The target was a ParE-like toxin domain-containing protein of a type II bacterial toxin-antitoxin system, from Lactobacillales.

Target sequence: MNLDYRIYFRNNAKRELKKLKDKGLMKLIRDEIYQVIAKDPHCGDRKKGKLKDIYTRPIHYQKSQYRIAYTIHEDIVTVEIIQVASRENFYKELSRKIP

Starting minibinder sequence: DIEEIVDRLFMFLLINGMELLKKLKGKKITVEELIEILKNLLEIFIKKYNINDPEIIKELEEEVKELANSDYFKELIKEQ

Structure prediction before any mutation:
Amino acid sequence: MNLDYRIYFRNNAKRELKKLKDKGLMKLIRDEIYQVIAKDPHCGDRKKGKLKDIYTRPIHYQKSQYRIAYTIHEDIVTVEIIQVASRENFYKELSRKIP
Amino acid sequence: DIEEIVDRLFMFLLINGMELLKKLKGKKITVEELIEILKNLLEIFIKKYNINDPEIIKELEEEVKELANSDYFKELIKEQ
């Protein structure tokens, strides 16, 4: 029985991924999404306040930090990837994407 | 689920297409040649995930066409 969560990319997250023209970074993001988050999405850092129920995971690549923001839809066993961006202004940009 | 498979192909094509195009640096790559490159990668993906459903394969072929015409790949082939 497959226990992995399905992964769904919000369209803005796809646009953000298309801006990352670095193979090593893209591989780390892919592996974090499909090998870590999809297998245990609750391992992420659960946010509070206006970002309630949003989870994040860091990606350390060279001398930079990126983060993946996602939500968990337990009823359909799905993780929605809502943002992939560098640490700078990550939470300001994220708060503009939540309803 | 067809939407998840399309999203997995999206990541696969971004990563492996960029890698192949960087290895071809110094060569002029037309959009038609890019489509062929991505179609070859699609064949690898289809075998890896043992995809046999013609409806799914049709959707994956549409994703290849969409990515081949994306700004992402158009910029990469300009950098050749």
């Amino acid at each position: 029985m497959n226990l992995d969560y399905r992964i769904y990319f919000r369209n803005n997250a796809k646009r953000e991924l298309k801006k990352l023209k670095d193979k090593g970074l893209m591989k780390l993001i892919r592996d974090e999404i499909y090998q870590v988050i999809a297998k245990d999405p609750h391992c992420g850092d659960r946010k509070k306040g206006k970002l309630k129920d949003i989870y994040t995971r860091p990606i350390h690549y060279q001398k930079s930090q990126y983060r993946i923001a996602y939500t968990i839809h337990e009823d359909i066993v799905t993780v929605e990837i809502i943002q992939v961006a560098s640490r700078e202004n990550f939470y300001k940009e994220l708060s503009r994407k939540i309803p | 689920d067809i939407e998840e498979i399309v999203d997995r192909l999206f990541m696969f094509l971004l990563i492996n297409g960029m890698e192949l195009l960087k290895k071809l640096k110094g060569k002029k790559i037309t959009v038609e040649e890019l489509i062929e490159i991505l179609k070859n990668l699609l064949e690898i993906f289809i075998k890896k995930y043992n995809i046999n459903d013609p409806e799914i394969i049709k959707e994956l072929e549409e994703e290849v066409k969409e990515l081949a015409n994306s700004d992402y790949f158009k910029e990469l082939i300009k950098e050749q």

All structures and outcomes described here were predicted by computation, and none was measured in an experiment.

The first step put leucine in place of the binder's Met11 and scored below the starting design, which remained the incumbent. Met11, in helix 1, had rested against the target's Phe9, Leu17 and Arg30, whereas the variant could not be placed reliably on the target. Leucine is also hydrophobic, so its shorter, branched shape was the likely problem.

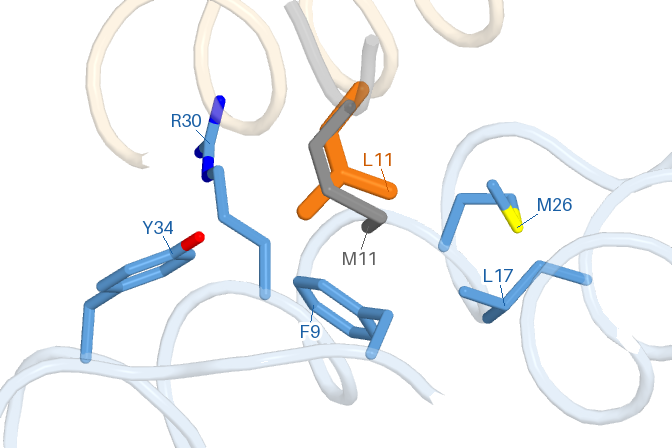
Leucine (orange) in place of binder Met11 (gray), with target Phe9, Leu17, Met26, Arg30 and Tyr34 in blue. Throughout, dashed lines are the polar contacts of just the one model drawn; the text follows the consensus of the predictions, so the two can differ.

Aspartate in place of Glu4, also in binder helix 1, was predicted to be harmful. The glutamate had lain against target Arg6, and with aspartate the binding mode became uncertain. Because the charge was conserved, the loss may have reflected aspartate's poorer helix propensity or a carboxylate held closer to the backbone.

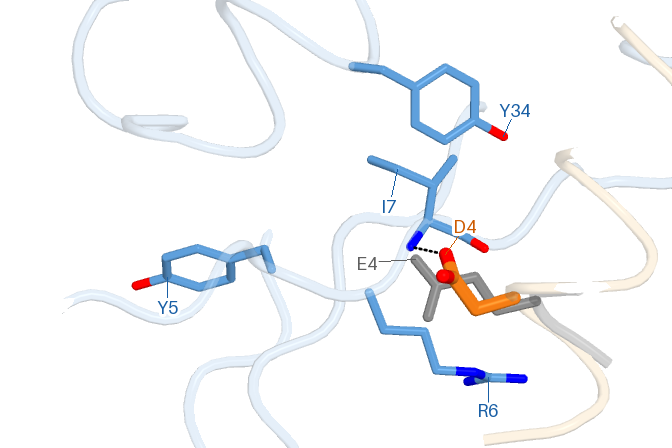
Aspartate in place of binder Glu4, with target Tyr5, Arg6, Ile7 and Tyr34.

With valine in place of the binder's Leu14, the modelled interaction got much weaker. This helix 1 leucine had made hydrophobic contact with target Leu17 and Met26, and no dependable arrangement emerged for the variant. Valine, shorter and branched next to the backbone, probably could not reproduce that fit.

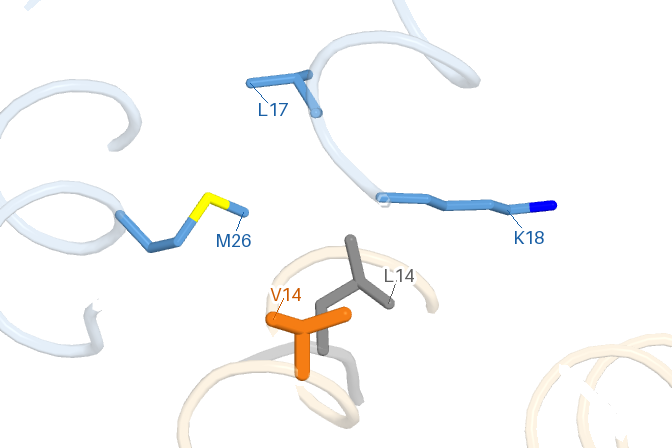
Valine in place of binder Leu14, beside target Leu17, Lys18 and Met26.

Glutamine in place of Glu75, in binder helix 4, was predicted to destabilize the complex severely. Glu75 had formed a salt bridge with target Lys21, and the variant's position on the target was unresolved. Glutamine is nearly the same size but neutral, which suggested that the negative charge mattered.

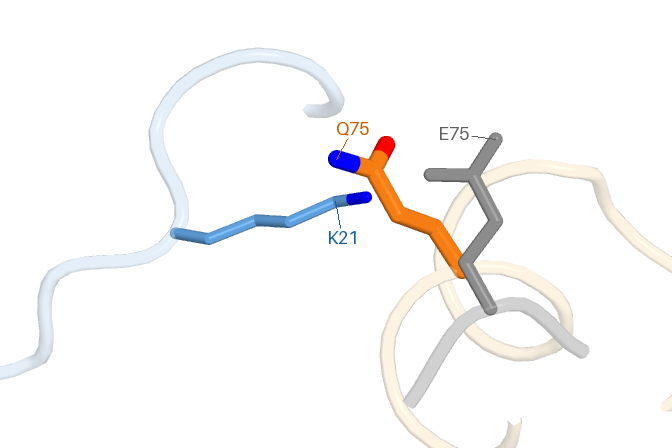
Glutamine in place of binder Glu75, overlaid on the incumbent's pose, with target Lys21.

Asparagine in place of the binder's Leu14 was predicted to be very harmful. Where leucine had met target Leu17 and Met26, the variant's contacts could not be assigned with any certainty. A polar amide is costly to bury without hydrogen-bonding partners, and those nonpolar side chains probably offered it little in return.

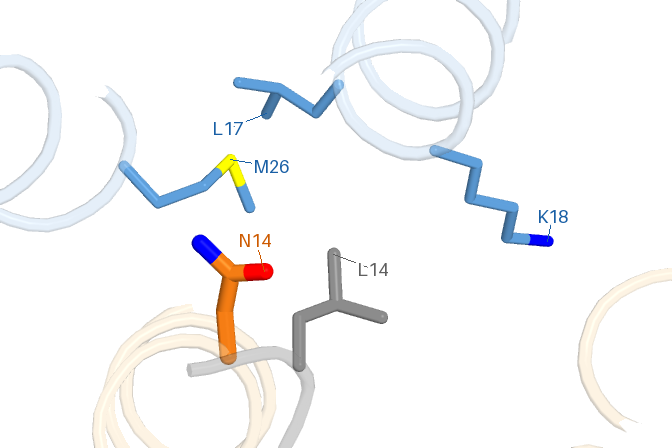
Asparagine in place of binder Leu14, overlaid on the incumbent's pose, with target Leu17, Lys18 and Met26.

The next step, asparagine in place of the binder's Phe10, scored below the incumbent. From helix 1, the aromatic ring had contacted target Lys14, Leu17 and Lys18. The variant yielded no trustworthy model of the complex, but a small polar amide would presumably cover the leucine and the nonpolar stems of the lysines poorly.

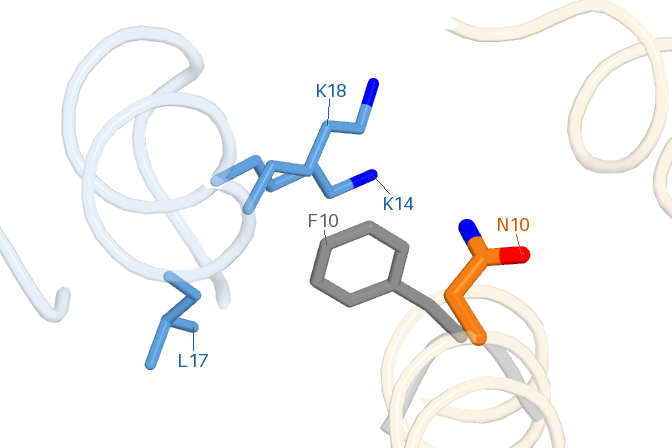
Asparagine in place of binder Phe10, overlaid on the incumbent's pose, with target Lys14, Leu17 and Lys18.

Glutamate in place of Asp1, in the loop at the binder's amino terminus, was predicted to be harmless but brought no gain and was not retained. Asp1 had leaned on target Arg6 and formed a salt bridge with it, while glutamate made no persistent contact. That ion pair apparently contributed little, as is plausible at a chain end.

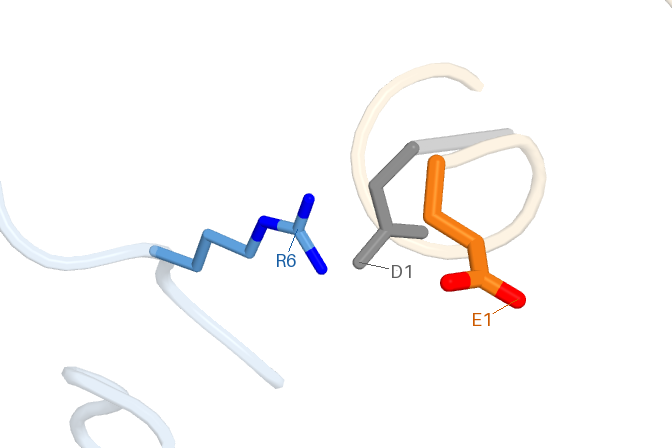
Glutamate in place of binder Asp1, with target Arg6.

Tryptophan in place of the binder's Ile15 made the modelled interaction far weaker. The isoleucine, in helix 1, had fitted against target Met26, Lys27 and Arg30, and the variant found no well-defined position. The indole ring may have been too bulky for the space against this target helix.

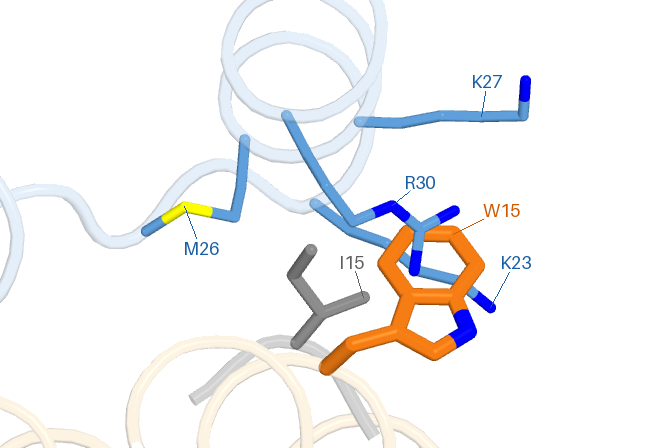
Tryptophan in place of binder Ile15, with target Lys23, Met26, Lys27 and Arg30.

Arginine in place of Glu3, in binder helix 1, was predicted to stabilize the complex greatly, and this variant became the incumbent. Glutamate had contacted only target Tyr8. Arginine kept that contact and added a hydrogen bond to the backbone of target Phe9 and a salt bridge with target Glu80. Elsewhere, binder Leu14 gained contact with target Lys18. The charge reversal probably replaced an unfavorable approach between acids with an attraction, while the long side chain brought a hydrogen-bond donor to the target's strand.

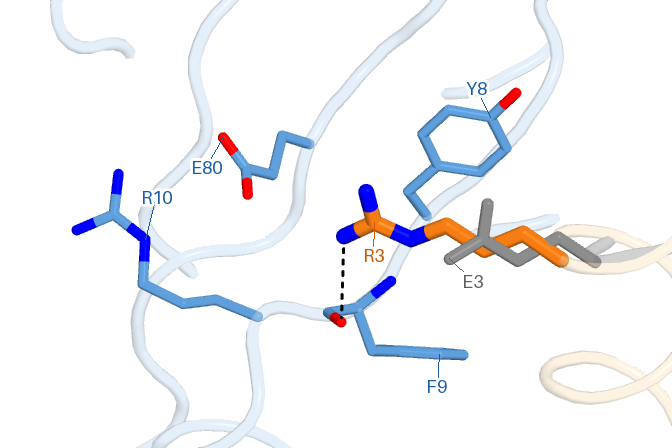
Arginine in place of binder Glu3, with target Tyr8, Phe9, Arg10 and Glu80.

On the Arg3 background, tyrosine in place of the binder's Glu75 scored far below the incumbent. Glutamate had lain along target Lys21 and paired with its charge, whereas tyrosine only grazed it. A new hydrogen bond between the backbone of binder Tyr72 and that lysine did not compensate. As with glutamine, the missing charge was the likeliest cause.

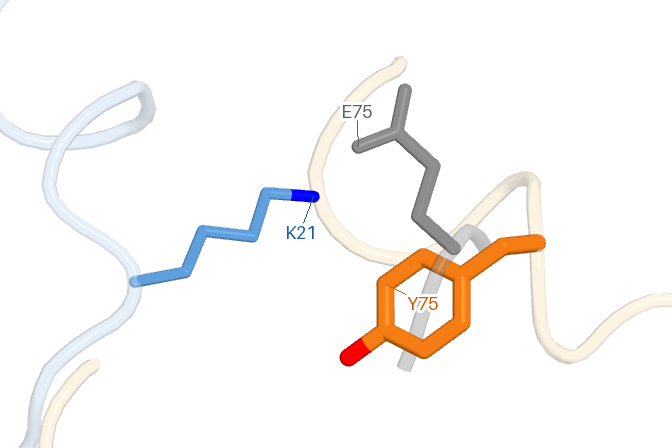
Tyrosine in place of binder Glu75, with target Lys21.

The modelled interaction got weaker with asparagine in place of Met18, in binder helix 1. Methionine had stretched across target Lys21, Asp22 and Lys23, where a loop leads into a helix. Asparagine instead made a hydrogen bond to the backbone of that Lys21, which seemed to be worth less than the broader packing it replaced.

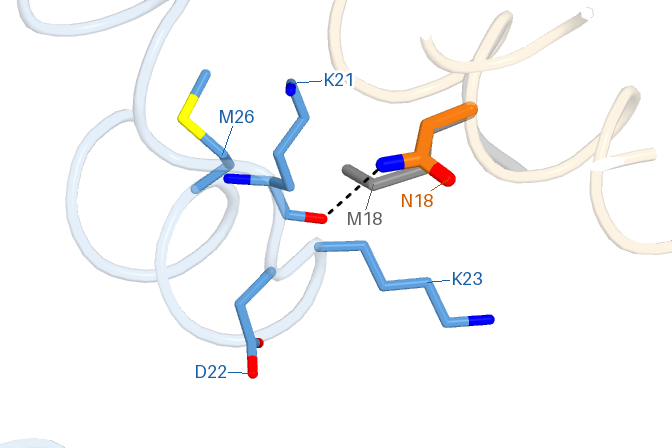
Asparagine in place of binder Met18, with target Lys21, Asp22, Lys23 and Met26.

Valine in place of the binder's Ile15 scored about level with the incumbent, so isoleucine stayed. Valine preserved the contacts with target Met26, Lys27 and Arg30, and binder Met11 additionally reached target Tyr34. Taken with the tryptophan result, this suggested that the site suited a compact, branched hydrophobic residue and could spare one carbon.

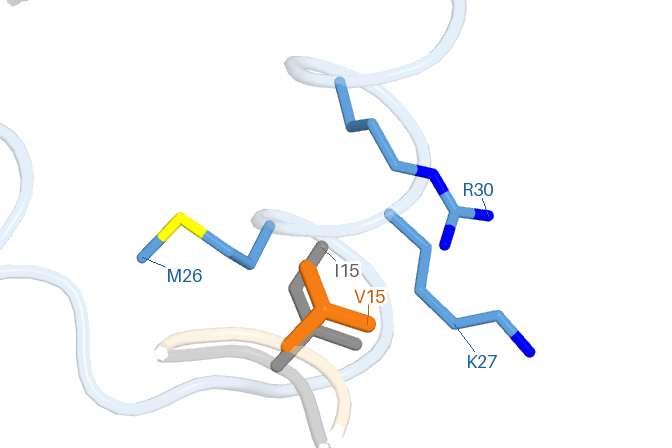
Valine in place of binder Ile15, with target Met26, Lys27 and Arg30.

Alanine in place of the binder's Glu4 was predicted to be helpful, and the mutation joined Arg3 in a new incumbent. Both glutamate and alanine touched target Arg6 and Tyr8, so the contacts did not explain the gain. Helix propensity offered one possible reason, since alanine favors a helix more than glutamate does, and the aspartate tried earlier favors it less.

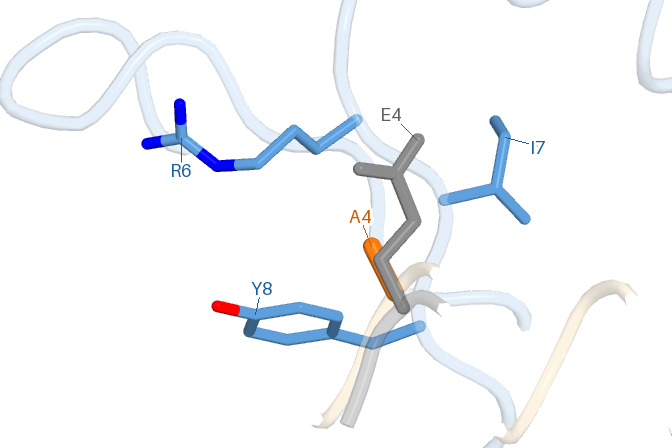
Alanine in place of binder Glu4, with target Arg6, Ile7 and Tyr8.

Tyrosine in place of the binder's Leu14 was predicted to destabilize the complex markedly relative to this incumbent. Leucine had contacted target Leu17, Lys18 and Met26. Tyrosine kept the latter two but lost Leu17, and binder Met11 lost its contact with that residue as well. The larger ring may have propped the helix away from the target's hydrophobic patch.

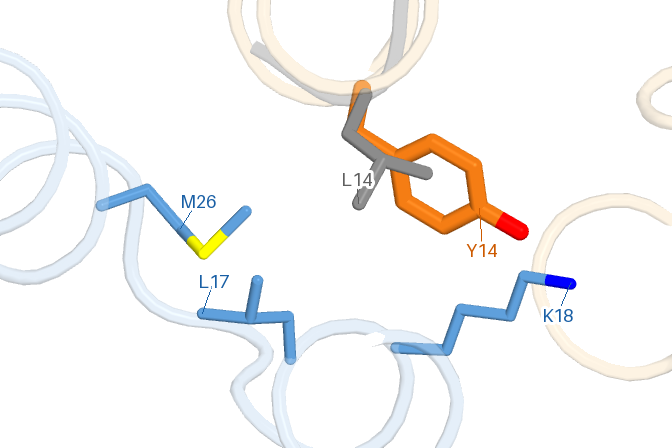
Tyrosine in place of binder Leu14, with target Leu17, Lys18 and Met26.

Phenylalanine in place of Tyr72, in binder helix 4, left the modelled interaction essentially unchanged and was not carried forward. Like tyrosine, it rested on target Lys18 and Lys21. Both the new ring and binder Met18 also picked up contact with target Met26, without evident benefit. The hydroxyl group therefore appeared dispensable.

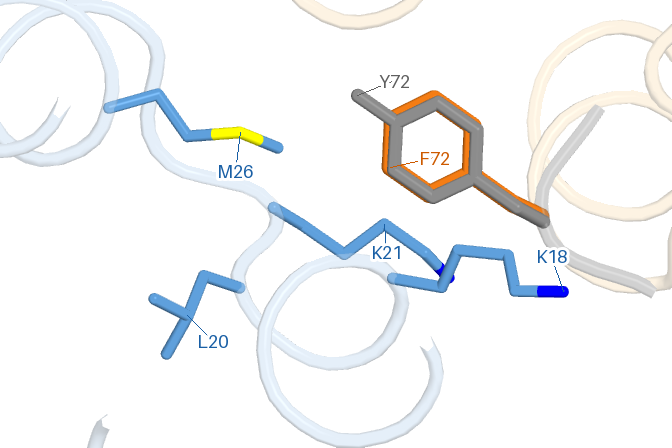
Phenylalanine in place of binder Tyr72, with target Lys18, Leu20, Lys21 and Met26.

A step that put lysine in place of Glu36, in binder helix 2, was predicted to be harmless but no better, and the incumbent stood. Neither residue made lasting contact with the target, which probably explained why even a charge reversal had so little effect.

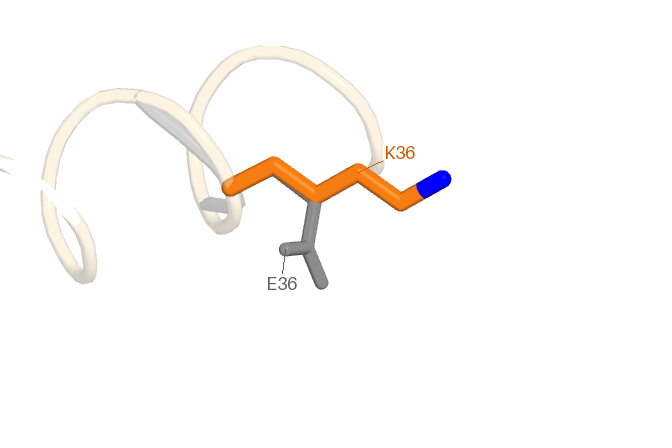
Lysine in place of binder Glu36, with no target residue near enough to be drawn.

Histidine in place of the binder's Leu14 scored far below the incumbent. Leucine's packing against target Leu17, Lys18 and Met26 gave way to an uncertain binding mode. The flat, polar imidazole presumably matched this site poorly, in keeping with the large predicted losses for valine, asparagine and tyrosine.

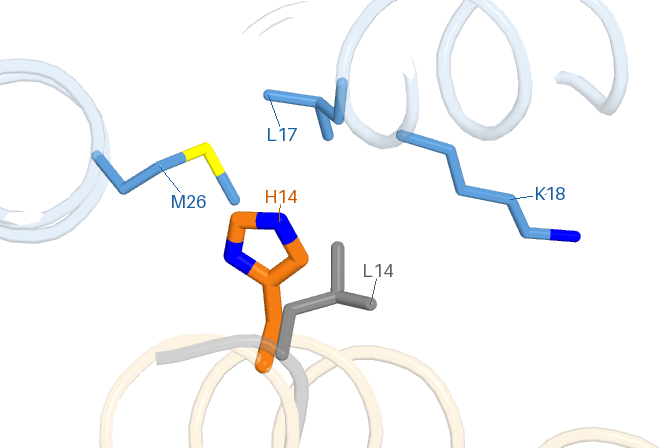
Histidine in place of binder Leu14, overlaid on the incumbent's pose, with target Leu17, Lys18 and Met26.

The best design overall carried two mutations, arginine in place of Glu3 and alanine in place of Glu4. It scored far above the starting design, and its interface was predicted with confidence.

Final minibinder sequence: DIRAIVDRLFMFLLINGMELLKKLKGKKITVEELIEILKNLLEIFIKKYNINDPEIIKELEEEVKELANSDYFKELIKEQ

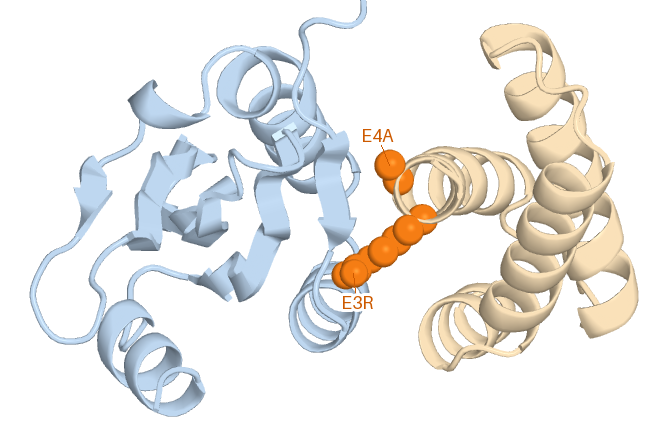
The whole final complex, with the target in pale blue, the binder in pale orange, and binder Arg3 and Ala4 as orange spheres.

Against this target, the predictions favored a binder helix that laid closely fitted hydrophobic side chains over target Leu17, Met26 and their neighbors. Binder position 14 called for leucine, as every smaller, larger or more polar replacement tried was predicted to be very harmful. Around it, the preferred binder residues were phenylalanine at 10, methionine at 11 and 18, and isoleucine or valine at 15. From helix 4, either tyrosine or phenylalanine at 72 served to cover target Lys18 and Lys21.

Beyond this patch, the predictions favored complementary charges, with arginine at binder position 3 reaching target Glu80 and the Phe9 backbone, and glutamate at binder position 75 pairing with target Lys21. Alanine was preferred to either acid at binder position 4. Binder Asp7, Arg8 and Glu19 also contacted the target, but their importance was not tested. The binder changes to avoid, according to the predictions, were polar residues at 10, 14 or 18, leucine at 11, a bulky ring at 14 or 15, and loss of the negative charge at 75.